Antibody Fv variants against the copper chaperone CopZ

Target, copper chaperone CopZ: MTAETDTPQTTDSCCSPAGSCHGGAADVRIEPTAQTTAVYEVKGMTCGHCEGAVSSEIAEIAGVTSVEAVAATGQVTVTSEAPLTEEAVRAAVDEAGYELVGRTA

Starting Fv, numbered sequentially along each chain: VH: QVQLQQSGPRLVRPSQTLSLTCAISGDSISSEYAENSWIRQSPSRGLEWLGRTRYRISWKNDYAVSVKSRITVNPDTSRNQFTLQLNSVTPEDTALYYCAREEFPSYDDYRSYWGQGTLVTVSS VL: QSALTQPASVSGSPGQSITISCTGTSSNIGGPGYVSWYQQHPDKAPKVLLYDNTKRPSGVSSRFSGSKSGNTASLTISGLQAEDQADYHCSSYERHNLLVFGGGTKLTVL

Predicted complex (target, then binder):
């Protein structure tokens, strides 16, 4: 691939729904920008590698700045420069081989 | 007991297609926790992951950038096996080819199985 | 050139501890990660020693331990034994769900 995305950028924090995100690593940045954080429920993740597969595909969506997938809870926290469509997130989750249940936050 | 058995030719001529087969016994190729890969090894390049096939809802394949234009990995559920096809081979494709299966049934459980290896020589 | 950098060789005496490094980039070890370590004796297939950076599969000795910091992962073998003489490889996931290997390290037990 010729384009590269640096997913491990962390900045801001906070989140969210049950089981959530964090911590000093979160997800975000240097200057205030309009950023959106959404939490999705994804079915079928059973392991740390499964988390990586889901997060890798979602990270390829334009505008995504961080992704944290947690297999133990099934929650995937996505931070992006603009709101993502559910269709884009579903396509990414499907490509990784899992099932998007829906958005929980 | 899961076992992987490889088969296929050991000599292939340049420009032809290298085809290898990996038969799985003891569990299904379509298990949702499994990933089935081809990996090769040569003195000059060491271990080199080539690609995988895995079943999650549907079959998904991933391929190394270096071979993506020439490789296909196909599952065959009726025979419980998966194949490697590598087109347009050159002597640089000479290597010991392994199939491998990794199983991720839960966060803290992991199992790994490797075939016996097939040394493939590409030459005239 | 391998995507992950390992020393070509390391050596140690029985009973000592040794550490083998595996250095990548933010596209692999520092990003998706999930580092695995493999032991390979001559004429044998690799055997997984560690997965997910630090975890041991059932049946692998606790003498093998792993760590990861930034773009570098490490395998430590404590209480070195003659049977530990082998090649050691690391792998990491890379962006786009790919897998990459290091170049391998030959461990000699003196």
């Amino acid at each position: 691939m010729t384009a590269e995305t640096d997913t491990p950028q962390t900045t801001d924090s906070c989140c969210s729904p049950a089981g959530s995100c964090h911590g000093g690593a979160a997800d975000v940045r240097i200057e205030p920008t309009a950023q959106t954080t959404a939490v999705y429920e994804v079915k079928g993740m059973t392991c740390g590698h499964c988390e990586g597969a889901v997060s890798s595909e979602i990270a390829e969506i334009a505008g995504v700045t961080s992704v944290e997938a947690v297999a133990a809870t099934g929650q995937v926290t996505v931070t992006s420069e603009a709101p993502l469509t559910e269709e884009a997130v579903r396509a990414a989750v499907d490509e990784a081989g899992y099932e998007l249940v829906g958005r929980t936050a | 007991q899961v076992q992987l058995q490889q088969s296929g030719p050991r000599l292939v001529r340049p420009s032809q297609t290298l085809s290898l087969t990996c038969a799985i016994s003891g569990d299904s190729i379509s298990s949702e926790y499994a990933e089935n890969s081809w990996i090769r090894q040569s003195p000059s390049r060491g271990l080199e992951w080539l690609g995988r096939t895995r079943y999650r809802i549907s079959w998904k394949n991933d391929y190394a950038v270096s071979v993506k234009s020439r490789i296909t990995v196909n599952p065959d559920t009726s025979r419980n096996q998966f194949t490697l096809q590598l087109n347009s081979v050159t002597p640089e494709d000479t290597a010991l080819y392994y199939c491998a299966r990794e199983e991720f049934p839960s966060y803290d459980d992991y199992r790994s199985y490797w075939g016996q290896g097939t040394l493939v020589t590409v030459s005239s | 050139q391998s995507a992950l950098t390992q020393p070509a060789s390391v050596s140690g005496s029985p009973g000592q501890s040794i550490t083998i490094s595996c250095t990548g980039t933010s596209s692999n070890i520092g990003g998706p990660g999930y580092v695995s370590w493999y032991q390979q004796h001559p004429d044998k297939a690799p055997k997984v020693l560690l997965y997910d950076n630090t975890k041991r599969p059932s049946g692998v000795s606790s003498r093998f331990s792993g760590s990861k910091s930034g773009n570098t992962a490490s395998l430590t073998i404590s209480g070195l034994q003659a049977e530990d003489q082998a090649d050691y490889h690391c792998s990491s996931y890379e962006r786009h769900n790919l897998l990459v290997f290091g170049g391998g390290t030959k461990l000699t037990v003196l």

All structures and binding effects here were predicted, and experiments might show something different.

1. VH S106Y replaced a CDR-H3 serine that grazed CopZ Thr46 and Cys47. Computed binding stayed about level, and the edit was dropped. The tyrosine lay against CopZ Thr46, Ala71 and Ala72 and hydrogen-bonded to the Met45 and Ala71 backbones. However, the pose shifted and VH Tyr107 lost its backbone bond to CopZ Thr46, perhaps cancelling the gain.

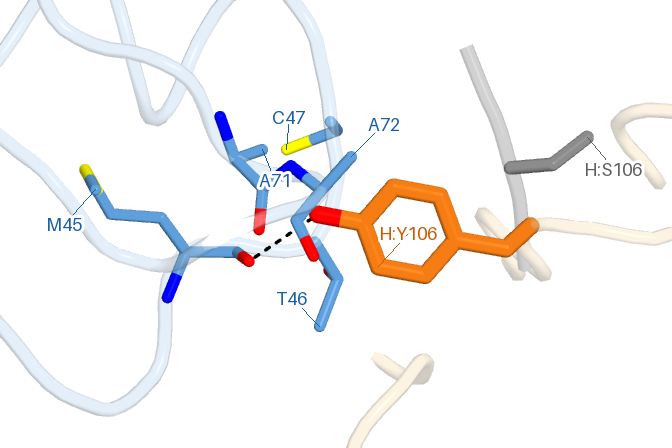
VH S106Y near CopZ Met45, Thr46 and Ala71, with the old side chain gray, the new one orange and target residues blue. Only one of the repeated predictions is pictured each time, with dashes for its possible hydrogen bonds; the text follows the consensus of the predictions, so the two can differ.

2. VL R95S changed a CDR-L3 arginine that had no lasting contact with CopZ. The calculation favored this mutant, which became the parent sequence. Serine made no lasting contact either, but the pose moved: VH Phe104 met the side of CopZ Thr46, and VH Tyr107 traded CopZ Thr46 and Cys47 for Ala72. The benefit was probably indirect.

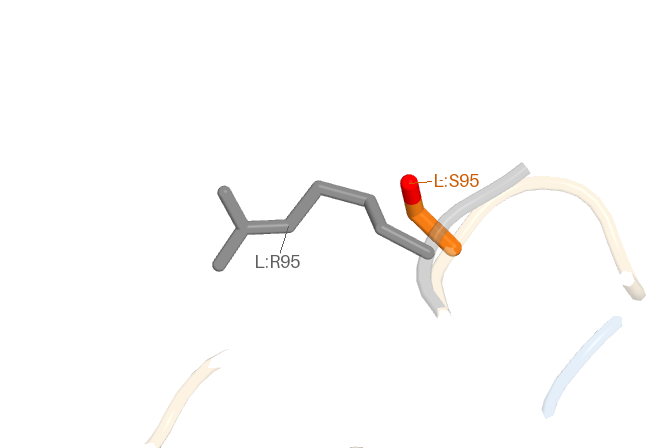
VL R95S, with the old binder overlaid on the new pose.

3. VH F104T, VL Y93T and VL N97Y came together. VH Phe104 had rested against CopZ Thr46, Cys47 and His49, VL Tyr93 had hydrogen-bonded to that histidine, and VL Asn97 had skimmed it and CopZ Ala53. Computed binding went down sharply. VH Thr104 bonded to CopZ Thr46 and VL Tyr97 to the backbone of CopZ Ala53, but neither threonine properly engaged the histidine. Removing two aromatic neighbors from it likely outweighed the new bonds.

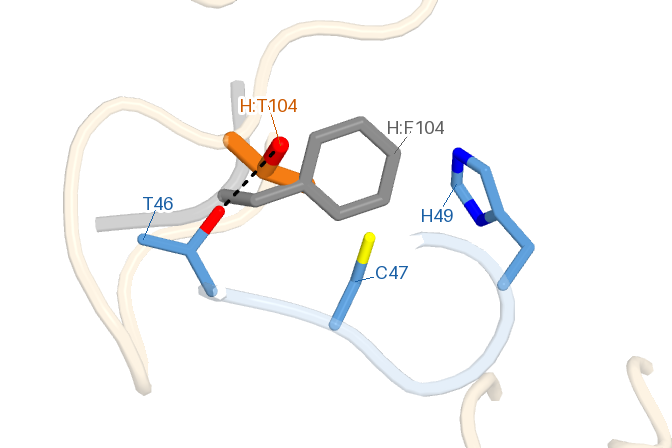
VH F104T beside CopZ Thr46, Cys47 and His49.

4. VH F104V alone replaced the ring that met CopZ Thr46, Cys47 and His49. It was predicted to impair binding severely. The mutant could not be placed reliably on the target, so its contacts were unknown. A short, branched valine probably could not span the same surface.

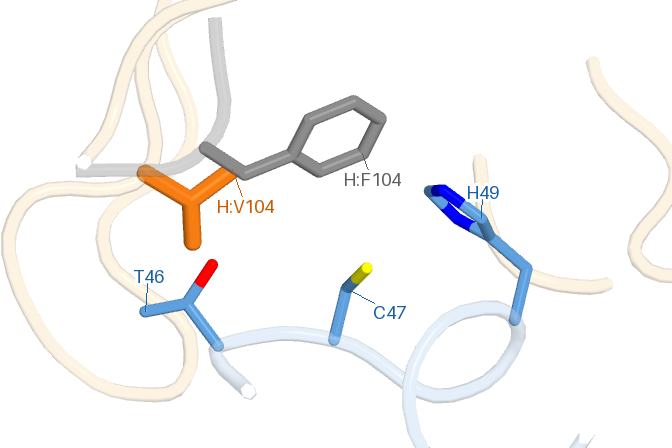
VH F104V with CopZ Thr46, Cys47 and His49.

5. VL N97H altered a CDR-L3 residue in faint contact with CopZ His49 and Ala53. Expected affinity hardly moved, and the parent sequence stood. The new histidine reached CopZ Ala96, while VL His96 picked up CopZ Gly52 and Ser56. These added contacts did not explain the flat result.

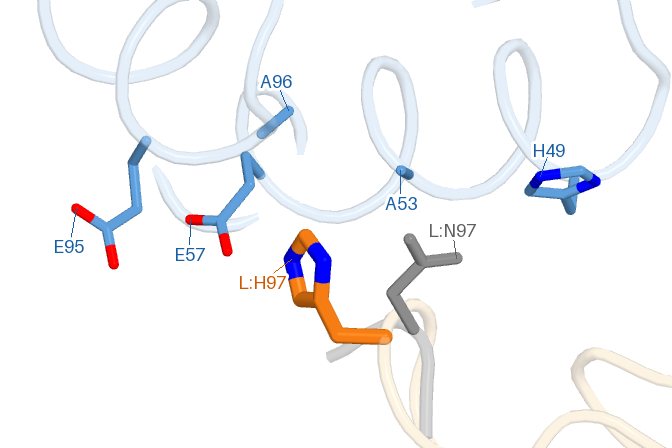
VL N97H among CopZ His49, Ala53 and Ala96.

6. VH I57N put a polar amide where a CDR-H2 isoleucine had leaned on CopZ Tyr98 and Glu99. The calculation showed no real preference, so isoleucine stayed. Asparagine only brushed CopZ Glu99, and VH Lys60 lost its bond to the backbone of CopZ Asp94, suggesting that these contacts contributed little.

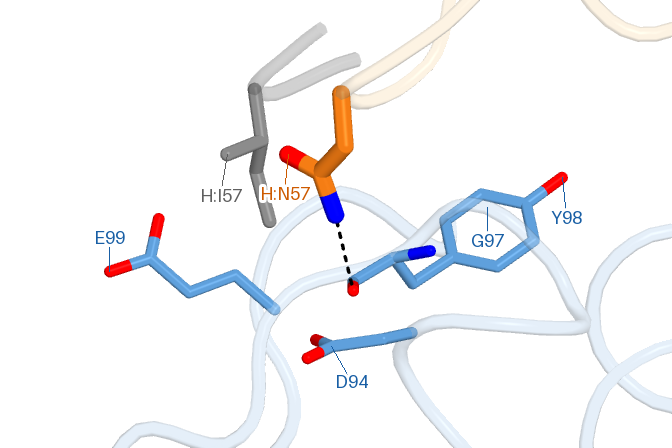
VH I57N near CopZ Tyr98 and Glu99.

7. VH F104H, VH P105A and VL G33N changed, respectively, the ring on CopZ Thr46, Cys47 and His49, a proline just reaching that threonine, and a glycine with no regular partner. The mutant was strongly disfavored by the calculation. VH His104 kept CopZ Thr46 and Cys47 but lost His49, and the other new residues made little or no contact. The smaller, more polar ring may have been responsible, though no edit was isolated.

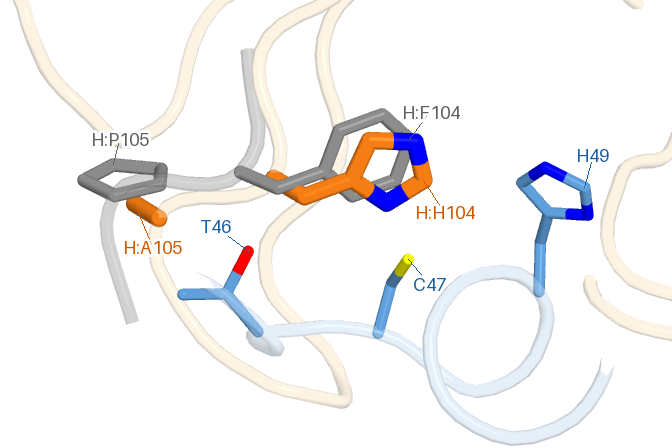
VH F104H and VH P105A beside CopZ Thr46, Cys47 and His49.

8. VH S112D added a negative charge at a CDR-H3 position that did not engage CopZ. Predicted binding was essentially unchanged, and serine was retained. Aspartate also found no partner, which likely explained the indifference.

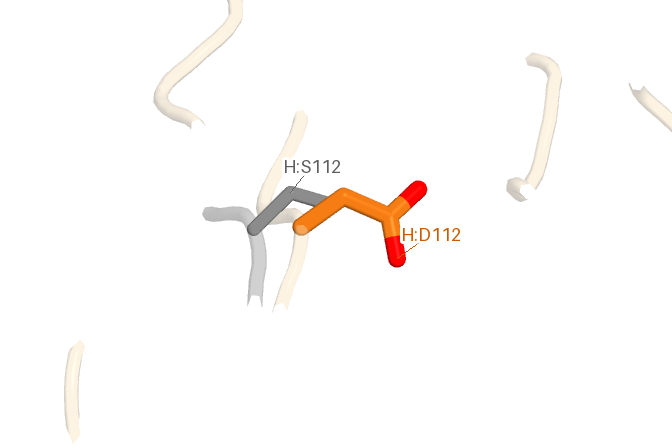
The VH S112D site in close-up.

9. VH E35Q, VH F104L and VL Y93L altered three residues surrounding CopZ His49, with the glutamate and tyrosine both hydrogen-bonded to it. The combination was expected to reduce affinity greatly, and no dependable pose emerged. Losing a carboxylate and two rings plausibly dismantled the histidine's pocket, although each edit's share was unknown.

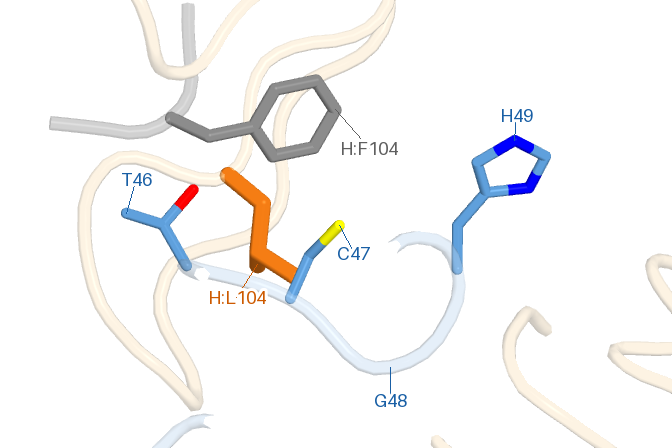
VH F104L with CopZ Thr46, Cys47, Gly48 and His49.

10. VH Y107Q replaced a CDR-H3 ring lying against CopZ Ala71 and Ala72. Computed binding held roughly steady, leaving the parent sequence in place. Glutamine touched CopZ Cys47 and Ala71, hydrogen-bonded to Glu51 and made a backbone bond with Thr46. These polar contacts may have compensated for the ring.

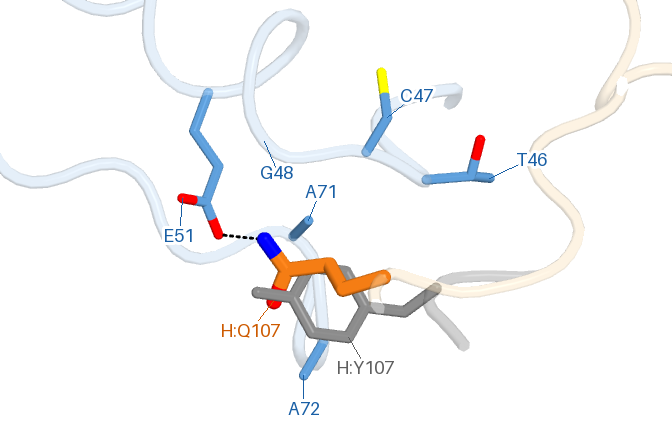
VH Y107Q among CopZ Thr46, Glu51, Ala71 and Ala72.

11. VH F104Y added a hydroxyl to the ring contacting CopZ Thr46, Cys47 and His49. The edit was predicted to be about neutral and was not kept. Tyrosine preserved those contacts, consistent with a need for a six-membered aromatic ring here.

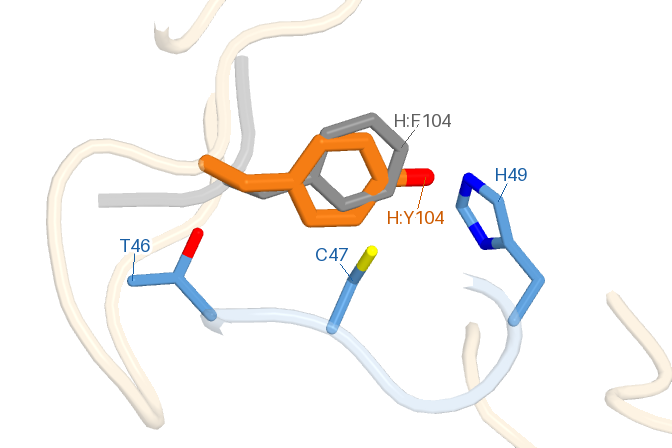
VH F104Y beside CopZ Thr46, Cys47 and His49.

12. VH P105I exchanged the CDR-H3 proline that lightly touched CopZ Thr46. It was predicted to improve binding and entered the parent sequence. Isoleucine made equally slight contact, but VH Tyr107 gained CopZ Cys47, and VH Lys60 moved its hydrogen bond from the backbone of CopZ Asp94 to that of Glu95. Releasing proline's backbone constraint may have let the loop settle better.

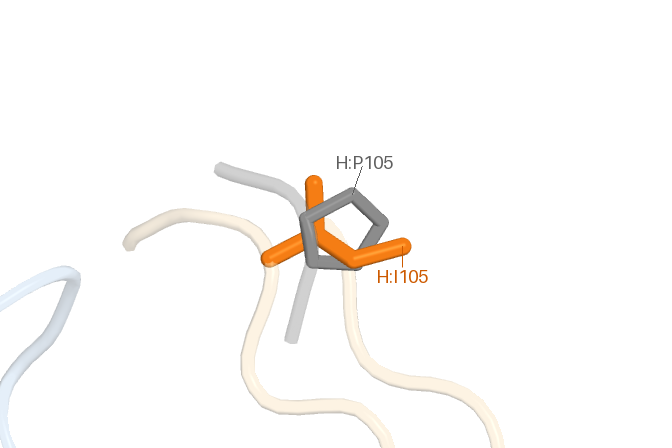
VH P105I, with the old binder superimposed on the new pose.

13. VH K60N, VH Y107F and VL P32S were combined. The lysine had contacted CopZ Glu95 and Gly97, the tyrosine had hydrogen-bonded to CopZ Glu51 and the Ala71 and Ala72 backbones, and the proline had grazed CopZ Ser56. Computed binding fell steeply, with no trustworthy placement of the Fv. Phenylalanine's lack of a hydroxyl was one possible cause, inseparable from the other edits.

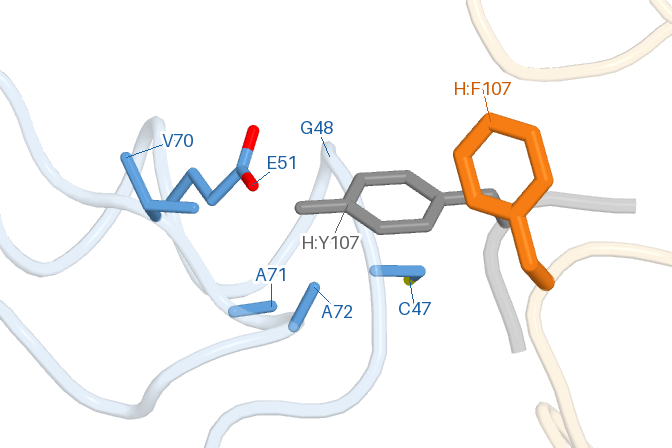
VH Y107F, overlaid on the earlier pose, near CopZ Glu51, Ala71 and Ala72.

14. VH F104Y was tried again, now next to VH Ile105, where the phenylalanine lay against CopZ Cys47 and His49. This time the calculation disfavored it. Tyrosine kept both contacts, but the pose shifted, VH Lys60 loosened from CopZ Glu95 and Gly97, and VH Tyr107 left CopZ Cys47. The altered loop apparently accommodated the hydroxyl less easily.

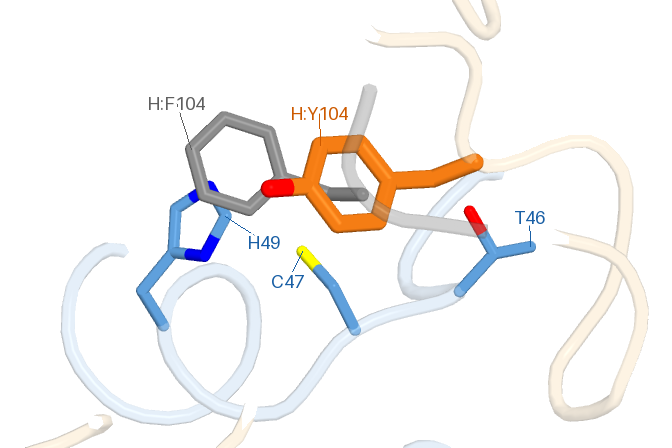
VH F104Y with CopZ Thr46, Cys47 and His49.

15. VH S106N, VL N28D and VL P32Y changed a serine skimming CopZ Thr46 and Cys47, an asparagine with no stable contact, and a CDR-L1 proline just reaching CopZ Ser56. The mutant was expected to enhance affinity and became the parent sequence. VL Tyr32 lay along helical CopZ Gly48, Glu51 and Gly52, hydrogen-bonding to Glu51 and the Gly48 backbone, while the other new residues added no contacts. Glycines leave a helix surface open to a flat ring, so the tyrosine was a plausible contributor, but it was never tested alone.

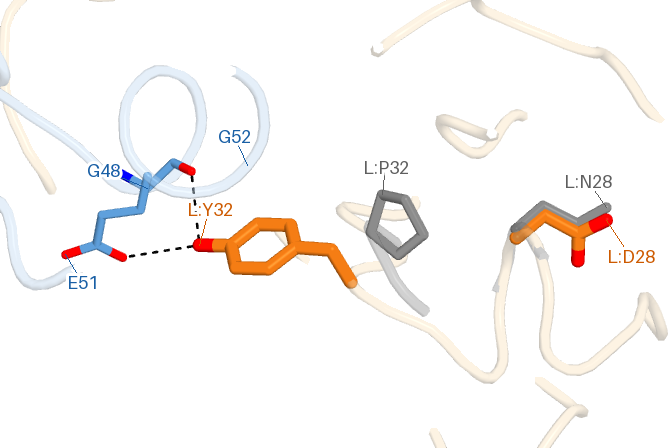
VL P32Y and VL N28D with CopZ Gly48, Glu51 and Gly52, the old binder overlaid on the new pose.

16. VH Y107K replaced the tyrosine spanning CopZ Cys47, Gly48, Glu51, Ala71 and Ala72. Computed binding went down, so tyrosine stayed. Lysine formed a salt bridge with CopZ Glu51 but lost both alanines, whereas glutamine had earlier kept one. An exposed charge pair probably could not repay that loss.

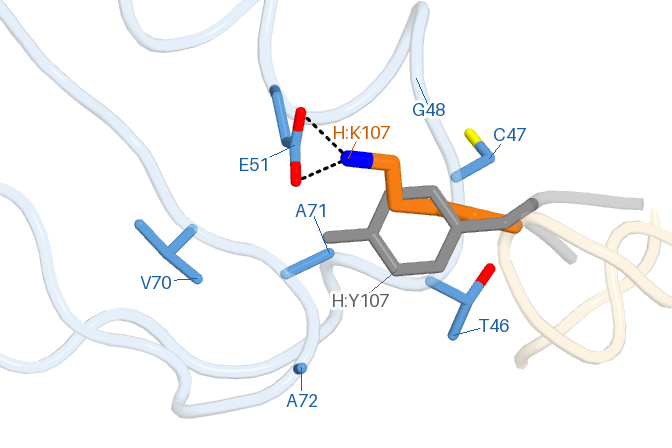
VH Y107K among CopZ Cys47, Glu51, Ala71 and Ala72.

The best design carried VH P105I and S106N with VL N28D, P32Y and R95S. Its interface was confidently modelled, and the calculation favored it far above the start: VH: QVQLQQSGPRLVRPSQTLSLTCAISGDSISSEYAENSWIRQSPSRGLEWLGRTRYRISWKNDYAVSVKSRITVNPDTSRNQFTLQLNSVTPEDTALYYCAREEFINYDDYRSYWGQGTLVTVSS VL: QSALTQPASVSGSPGQSITISCTGTSSDIGGYGYVSWYQQHPDKAPKVLLYDNTKRPSGVSSRFSGSKSGNTASLTISGLQAEDQADYHCSSYESHNLLVFGGGTKLTVL

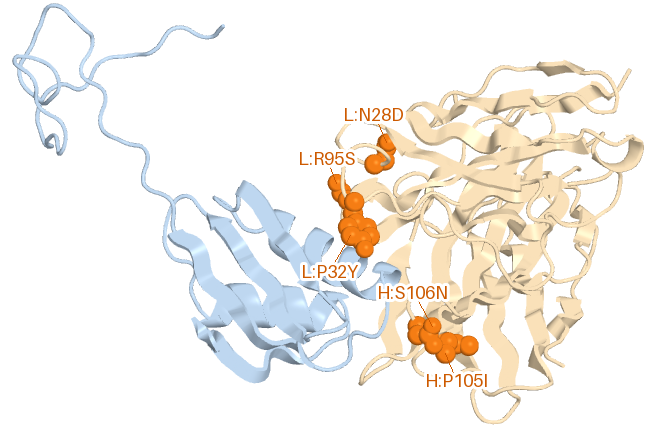
The final complex, with CopZ pale blue, the Fv pale orange and side chains differing from the start as orange spheres.

The predictions favored enclosing CopZ His49 with aromatic rings at VH Phe104, VL Tyr34 and VL Tyr93, plus a hydrogen-bonding carboxylate at VH Glu35. The evidence was strongest for VH Phe104, since the others were edited only in combination or not at all. Around CopZ Gly48 and Glu51, the favored design used VH Tyr107 and VL Tyr32, each offering a flat ring and a hydroxyl, although glutamine matched the former in an earlier parent sequence. VH Arg54, Arg56 and Lys60 covered CopZ Asp94 to Tyr98, with contacts that moved readily between mutants. Isoleucine at VH 105 and serine at VL 95 were preferred despite little direct contact. The calculations argued against smaller side chains at VH 104, tyrosine there alongside VH Ile105, and lysine at VH 107, and above all against stripping the rings from around CopZ His49.